# Substitutions in a minibinder against the Anaeromyxobacter ferric uptake regulation protein

The target was the ferric uptake regulation protein of Anaeromyxobacter, a member of a family of metal-sensing transcription regulators. The binding site lay mainly on its N-terminal helices and nearby loops, where a cluster of arginines bordered a hydrophobic patch.

Target sequence: MAASLRDAGLRRSRVRDIVVEEFFAAAQHMSVEALLDRVRKRAPETGLSTVYRTLKVLVEHGFAAERDFGGAHTLFEPADTPHHDHAVCVACGRVIEFEDDALEAIQARVASSLGFEVTAHRLELYGRCPSCRAHAAR

Starting binder, 85 residues: MRLAAAFRGVSARYRRAFLRLMLFLLGFDDAEVEVLEDDGSRLRVRVREDGERATYTFVMMSPDRAVLYNEDGREVLRSTRPVRQ

Folding the sequences together gives this model.
Amino acid sequence: MAASLRDAGLRRSRVRDIVVEEFFAAAQHMSVEALLDRVRKRAPETGLSTVYRTLKVLVEHGFAAERDFGGAHTLFEPADTPHHDHAVCVACGRVIEFEDDALEAIQARVASSLGFEVTAHRLELYGRCPSCRAHAAR
Amino acid sequence: MRLAAAFRGVSARYRRAFLRLMLFLLGFDDAEVEVLEDDGSRLRVRVREDGERATYTFVMMSPDRAVLYNEDGREVLRSTRPVRQ
């Protein structure tokens, strides 16, 4: 019976395992295309839809977060990547990760003054990266 | 009182999310899941998809490790991730 075959692991998707392994091993923001390239080194016939579906399942259940940083790309990151915020270049789409304890302290003080229990936060800075600023100054 | 829950540091929401990921890895896509029993460290569930029906027992061993057993008590999947500290 098909359910019994699933019980025996015969229907287990090796590609789904590989996608999850490569995603968490990278431990950084990943586009679907970048992850697909990594997966194809181990499973060459892997399609984009399989990688995307696996990522959406991870997002749906809280193991990953999907980020759309203003027009260029959708990136995915592990939900267990704590304490970093993002600076996004509006010219080239580069994403720079940063974290700052003073920012966290300010957020905590504001939350306390409001009587608010903070369960998550999201901070994104938008501007131009050093490379793009250098080109504009030319 | 459920004795010796494997660990008490994870929520029921997290246990169910981990179960859903393990079912996906086992080959299910959009399965309907009915929780039959939840004793704080184990979830016994009925899973239905495309006319197929199966019962599994999910056991948390640590925040990042779980095992899925079939109706016969045979281990069908063990996950060492998706979460590692």

The binder's first helix lay against target Val57, Leu58, His61 and Phe63, while its acidic residues paired with target Arg6, Arg16 and Arg53. All structures and binding outcomes here were computer predictions, not measurements.

Each candidate carried substitutions in the binder and was compared with the parent sequence, the best design up to that point. Its substitutions were carried forward only if it improved on that parent.

## Ala17Leu/Leu26Ile/Asn70Ser

Predicted binding was greatly reduced, and the candidate could not be placed reliably. Binder Ala17 had sat against target His61 and Phe63, where leucine may have been too bulky. Binder Leu26 and Asn70 had only grazed the target.

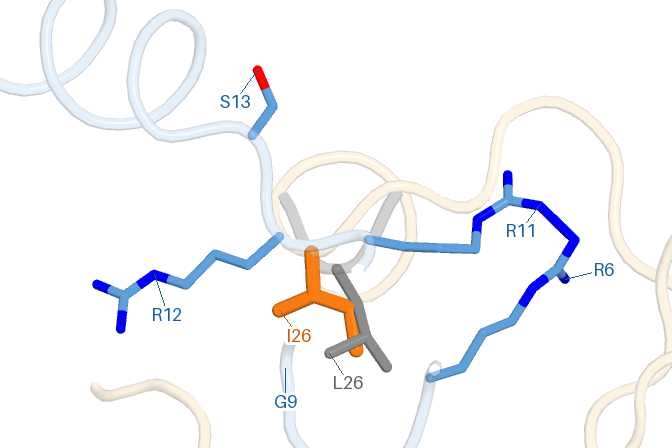
Leu26Ile near target Arg6, Arg11 and Arg12, with the old side chain gray, the new one orange and target residues blue. These views use one predicted model apiece and draw its polar contacts as dashes; a bond that most other predictions lack is treated as absent in the text.

## Phe7Tyr/Leu77Gln/Arg81Val

This candidate improved predicted binding and became the parent sequence. Binder Arg81 had made no stable contact, whereas valine rested against target Phe24, plausibly extending the hydrophobic interface. Binder Gln77 kept leucine's contact with target Arg12, and position 7 stayed out of contact. The three contributions could not be separated.

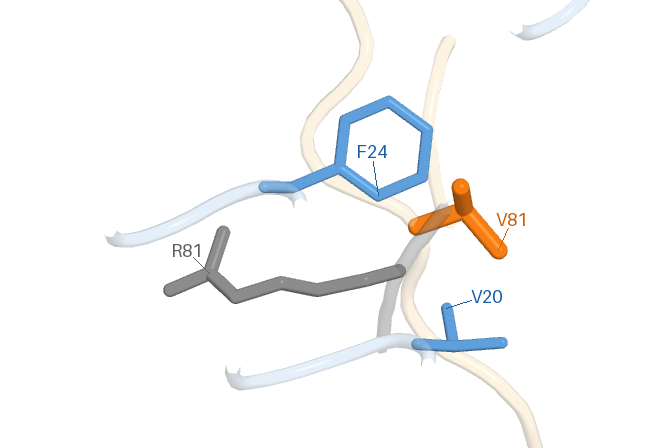
Arg81Val beside target Val20 and Phe24, with the old binder overlaid on the new pose.

## Gly27Ala/Arg78Val/Arg84Tyr

Predicted binding fell sharply, leaving no dependable pose. The backbone of binder Gly27 had hydrogen-bonded to target Arg11, and alanine may have disturbed that loop. Binder Arg78, in a strand, had only brushed target Arg12, and binder Arg84 had no lasting contact.

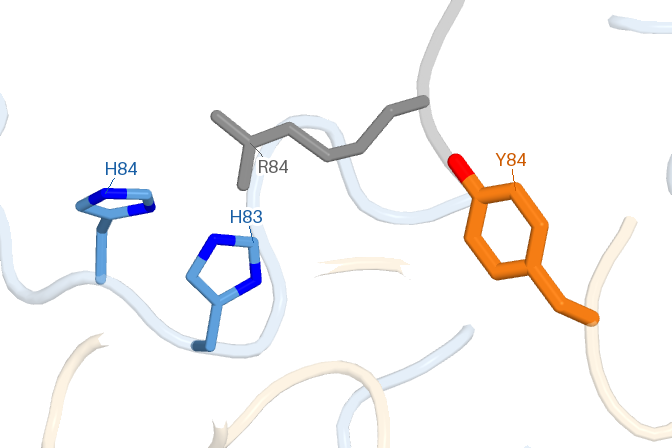
Arg84Tyr near target His83 and His84, with the candidate overlaid on the earlier pose.

## Arg13Val/Arg78Lys/Pro82Leu

Predicted binding was essentially unchanged, although the pose moved. Valine gave up binder Arg13's salt bridges to target Asp85 and Glu104, while binder Leu82 reached target Phe63 as well as Phe24. Binder Lys78 remained marginal. Either the salt bridges mattered little, or the added hydrophobic contact offset their loss.

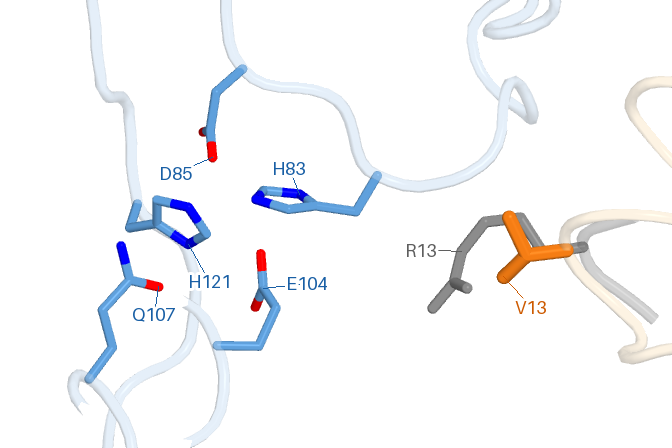
Arg13Val with target Asp85, Glu104 and His121.

## Arg20Tyr/Gly27Ala/Val33Glu

These substitutions greatly reduced predicted binding, and no credible complex emerged. Tyrosine removed the charge of binder Arg20, which had lain against target His61 and paired with target Glu117. Binder Val33Glu added an acid near that same glutamate. Gly27Ala was again present and also a possible cause.

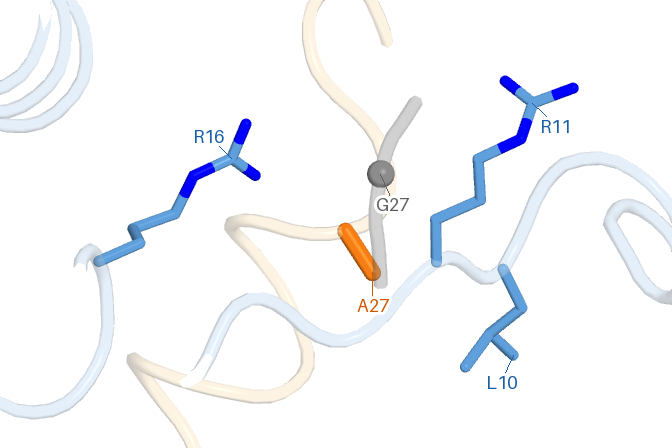
Gly27Ala with target Leu10, Arg11 and Arg16.

## Asp29Glu/Glu52Lys/Val81Pro

A large reduction in predicted binding followed, with a shifted pose. Binder Glu29 preserved the salt bridges to target Arg16 and Arg53, but binder Pro81 lost valine's contact with target Phe24. Binder Lys52 touched target Leu5, bringing positive charge toward an already basic region. Those last two changes seemed the likelier causes.

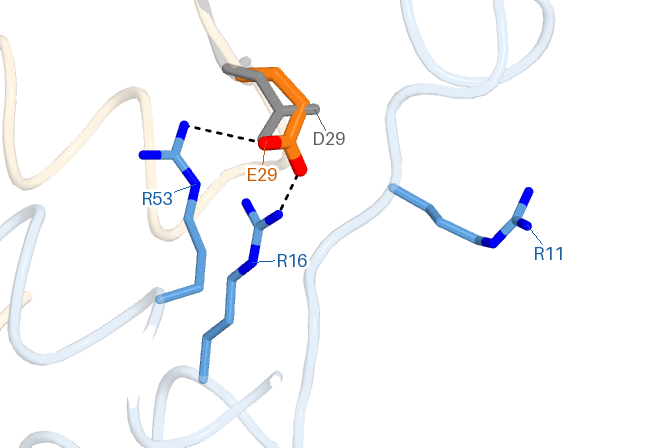
Asp29Glu with target Arg11, Arg16 and Arg53.

## Ser11Val/Tyr56His/Gln77Tyr

Predicted binding was much reduced. Valine removed binder Ser11's hydrogen bonds to target Glu99, and binder His56 lost tyrosine's faint contact with target Arg6. Binder Tyr77 gained a hydrogen bond to target Asp17, but the pose moved and binder residues 13 and 14 lost contacts.

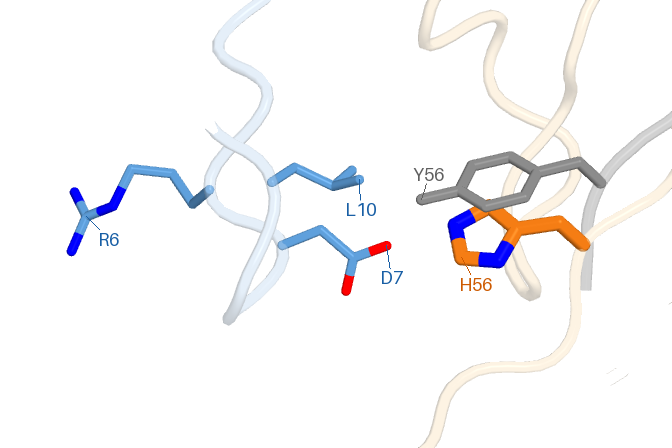
Tyr56His near target Arg6, Asp7 and Leu10.

## Tyr14Arg/Gly27Asp/Ser79Val

Predicted binding improved, making this candidate the parent sequence. Where binder Gly27 had hydrogen-bonded to target Arg11, aspartate formed a salt bridge with target Arg16 and a backbone hydrogen bond with target Arg6. An extra acid among these arginines was a plausible, though not isolated, source of the gain. Binder Arg14 gave up most of tyrosine's contact with target Phe63, and binder Val79 just reached target Val20.

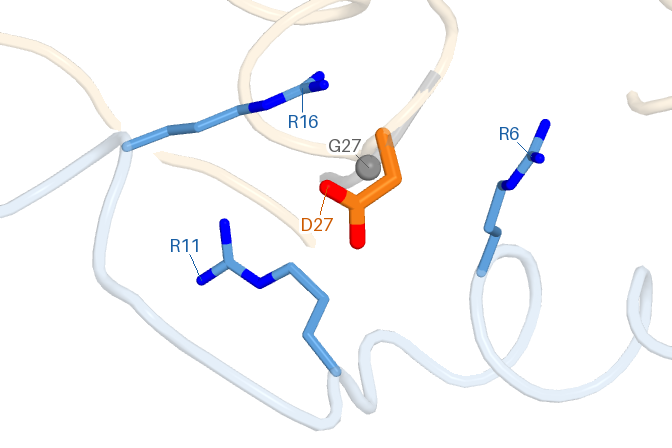
Gly27Asp with target Arg6, Arg11 and Arg16.

## Leu25Phe/Phe28Ser/Val81Glu

The candidate's predicted binding dropped steeply, and its placement was uncertain. Serine removed the binder ring that had lain against target Arg6, and glutamate put a charge where binder Val81 had met target Phe24 and Phe63. Phenylalanine may also have crowded binder Leu25's place beside target Arg16 and Asp17.

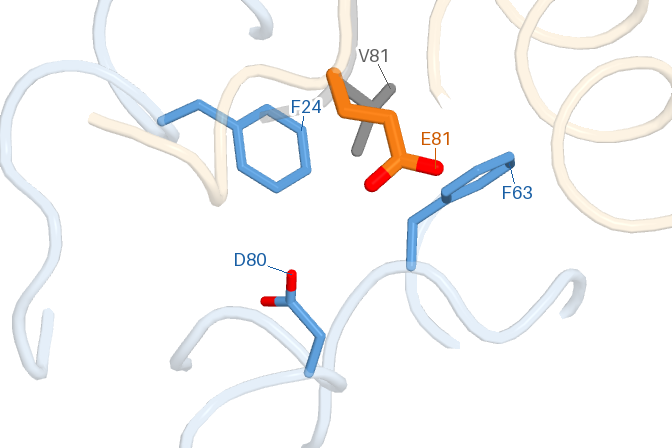
Val81Glu beside target Phe24, Phe63 and Asp80, with the candidate overlaid on the earlier pose.

## Phe18Tyr/Leu25Arg/Phe28Leu

Here predicted binding was greatly reduced. Binder Tyr18 still met target Phe63. Binder Arg25 paired with target Asp17 but approached target Arg12, a probable repulsion. Binder Leu28 touched target Leu5 and Arg11 instead of Arg6, and in the altered pose binder Glu49 and Glu52 lost their salt bridges to that Arg6.

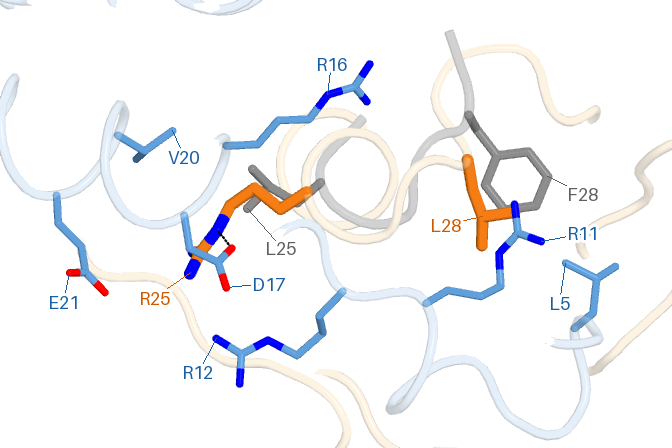
Leu25Arg and Phe28Leu with target Leu5, Arg11, Arg12 and Asp17.

## Glu52Asp/Arg74Leu/Arg84Glu

Predicted binding stayed about level. The shorter binder Asp52 lost glutamate's contacts with target Ala3 and Arg6, suggesting that this salt bridge was dispensable by itself. Binder loop positions 74 and 84 made little or no contact before or after.

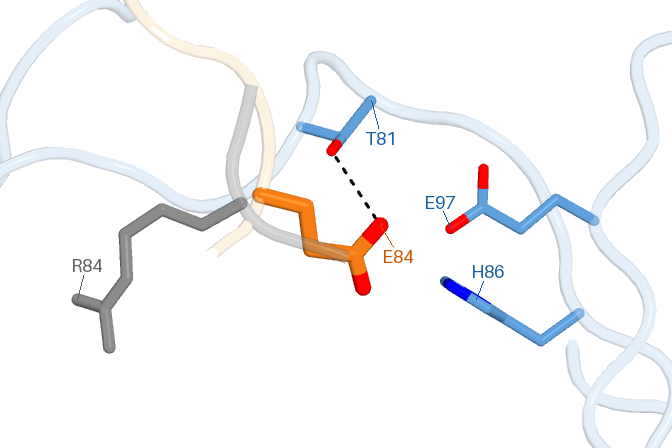
Arg84Glu near target Thr81, His86 and Glu97, with the old binder overlaid on the new pose.

## Phe24Glu/Leu26Ala/Arg84Lys

This combination reduced predicted binding severely and moved the pose. Binder Phe24 had nestled among target Arg16, Arg53, Thr54 and Val57. Glutamate kept the backbone hydrogen bond to target Arg16 but lay by target Val57 and His61, close to the like-charged Glu60. Losing the ring probably mattered most, since binder positions 26 and 84 had been peripheral.

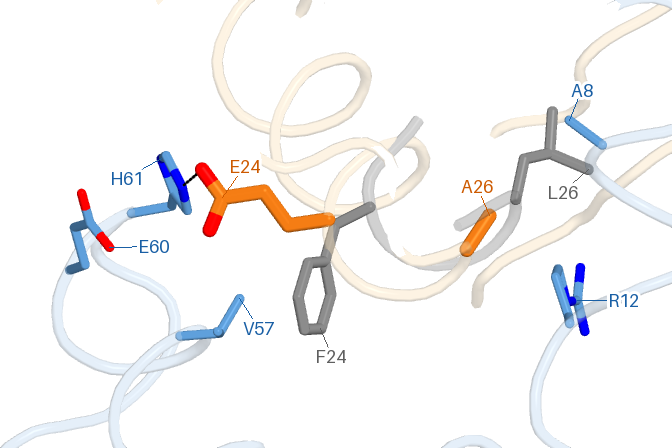
Phe24Glu and Leu26Ala with target Arg12, Val57, Glu60 and His61, with the old binder overlaid on the new pose.

## Arg14Leu/Ala17Ile/Leu26Ile

Predicted binding was far lower, with no trustworthy pose. Binder Arg14 had only skimmed target Phe63. As in the first candidate, binder Ala17 was enlarged against target His61 and Phe63, and Leu26Ile was present, so crowding at position 17 remained only one explanation.

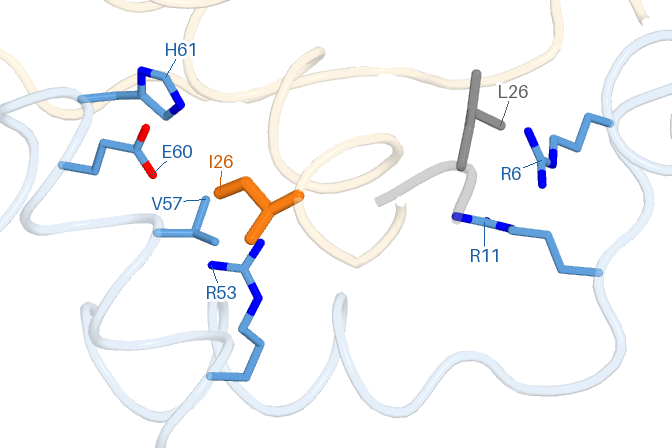
Leu26Ile near target Arg6 and Arg11, with the candidate overlaid on the earlier pose.

## Phe24Leu/Pro82Tyr/Arg84Ile

Again predicted binding was heavily reduced, and the binder found no convincing position. Leucine may have underfilled the space that binder Phe24 occupied by target Thr54 and Val57. Tyrosine replaced the compact binder Pro82 against target Phe24, while binder Arg84 had contributed little contact.

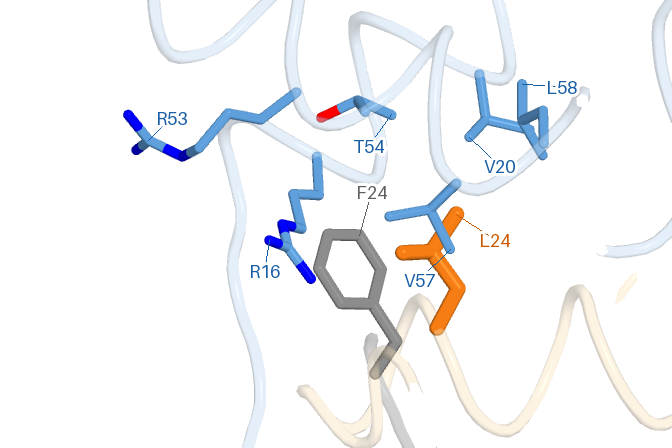
Phe24Leu with target Arg16, Arg53, Thr54 and Val57.

## Asp27Glu/Phe28Glu/Val81Leu

Predicted binding was reduced, though not drastically. The pose shifted, and the longer binder Glu27 touched target Ser13 instead of bonding to target Arg6 and Arg16. Binder Glu28 traded ring contact for a salt bridge with target Arg6, while binder Leu81 kept both of valine's aromatic partners. Acid placement seemed to matter more than total charge.

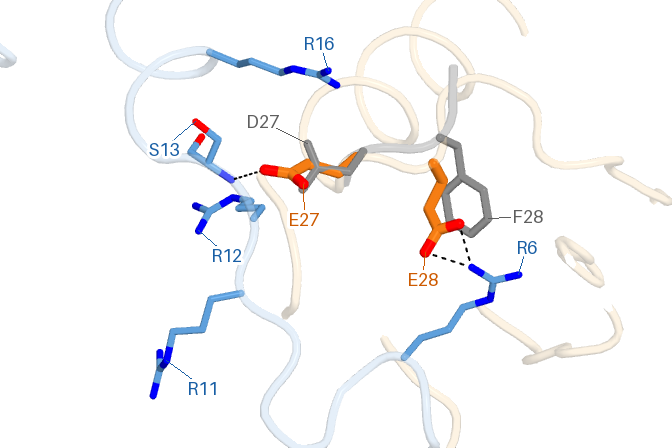
Asp27Glu and Phe28Glu with target Arg6, Ser13 and Arg16.

## Phe18Leu/Phe24Leu/Asp29Gly

The result was a steep reduction in predicted binding, with a displaced pose. Binder Leu18 still reached target Phe63, but binder Leu24 lost the ring's contacts with target Arg53 and Thr54. Glycine removed binder Asp29's bonds to target Arg16 and Arg53, so two neighboring anchors were probably weakened together.

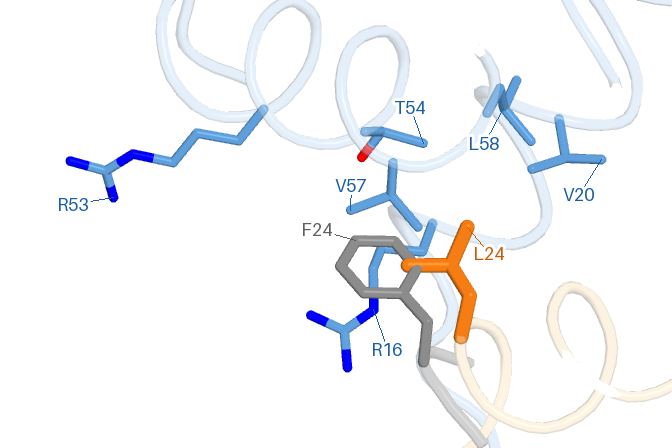
Phe24Leu with target Arg16, Arg53, Thr54 and Val57.

## Arg20Tyr/Leu26Ile/Arg74Thr

Predicted binding was greatly reduced, and the pose was unresolved. Binder Arg20 had rested on target His61, while binder Leu26 and Arg74 had hardly met the target. Every candidate containing Arg20Tyr or Leu26Ile fared badly, but neither was tested alone, and the contacts did not explain why isoleucine would hurt.

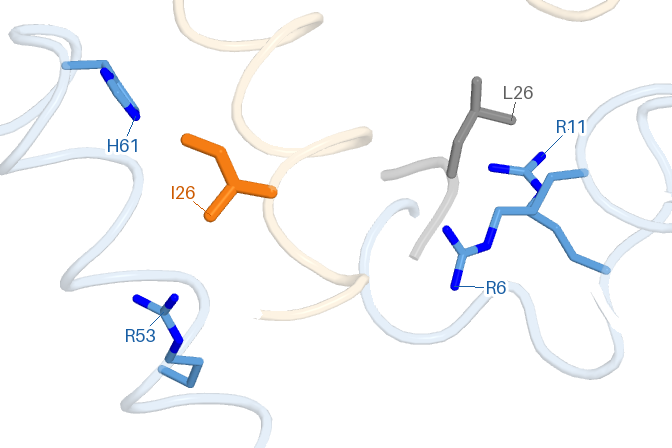
Leu26Ile near target Arg6 and Arg11, with the candidate overlaid on the earlier pose.

## The resulting design

The best design combined Phe7Tyr/Leu77Gln/Arg81Val with Tyr14Arg/Gly27Asp/Ser79Val. Its predicted binding was greatly improved over the start, and its interface was modelled with confidence.

Final sequence: MRLAAAYRGVSARRRRAFLRLMLFLLDFDDAEVEVLEDDGSRLRVRVREDGERATYTFVMMSPDRAVLYNEDGREVQRVTVPVRQ

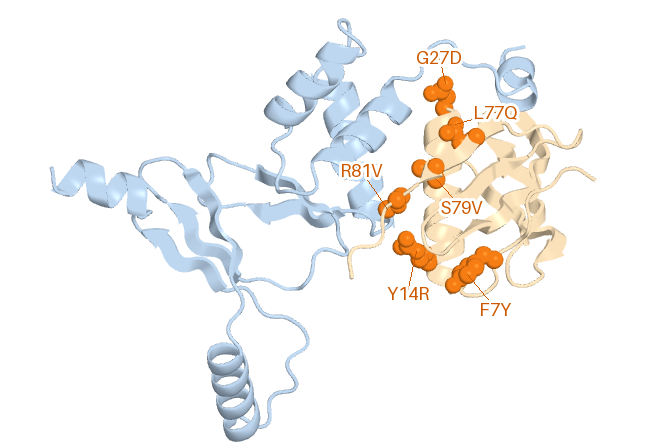
The final complex, with the target pale blue, the binder pale orange and side chains that differ from the start as orange spheres.

## What the predictions favor

Although no substitution was tested alone, the predictions favored a largely nonpolar binder helix flanked by well-placed acids. On that helix, they favored Phe24 against target Arg16, Arg53, Thr54 and Val57, and Leu25 beside target Arg16 and Asp17. A small Ala17, together with Phe18, Arg20 and Leu21, covered the patch formed by target Leu58, His61 and Phe63. A nonpolar residue such as valine at binder position 81, next to Pro82, suited target Phe24.

The target's arginines favored short acids at binder positions 27 and 29, both paired with target Arg16. Binder Phe28 and Glu49 engaged target Arg6, with Glu52 apparently optional. Binder positions 13, 74, 78 and 84 appeared more tolerant.

The changes to avoid, on these predictions, were replacing binder Phe24 or Phe28, enlarging Ala17, removing the acid at 29, putting glutamate or proline at 81, and bringing positive charge toward the target's arginines from positions 25 or 52. Arg20Tyr, Leu26Ile and Gly27Ala also warranted caution, since each recurred only in candidates with much lower predicted binding.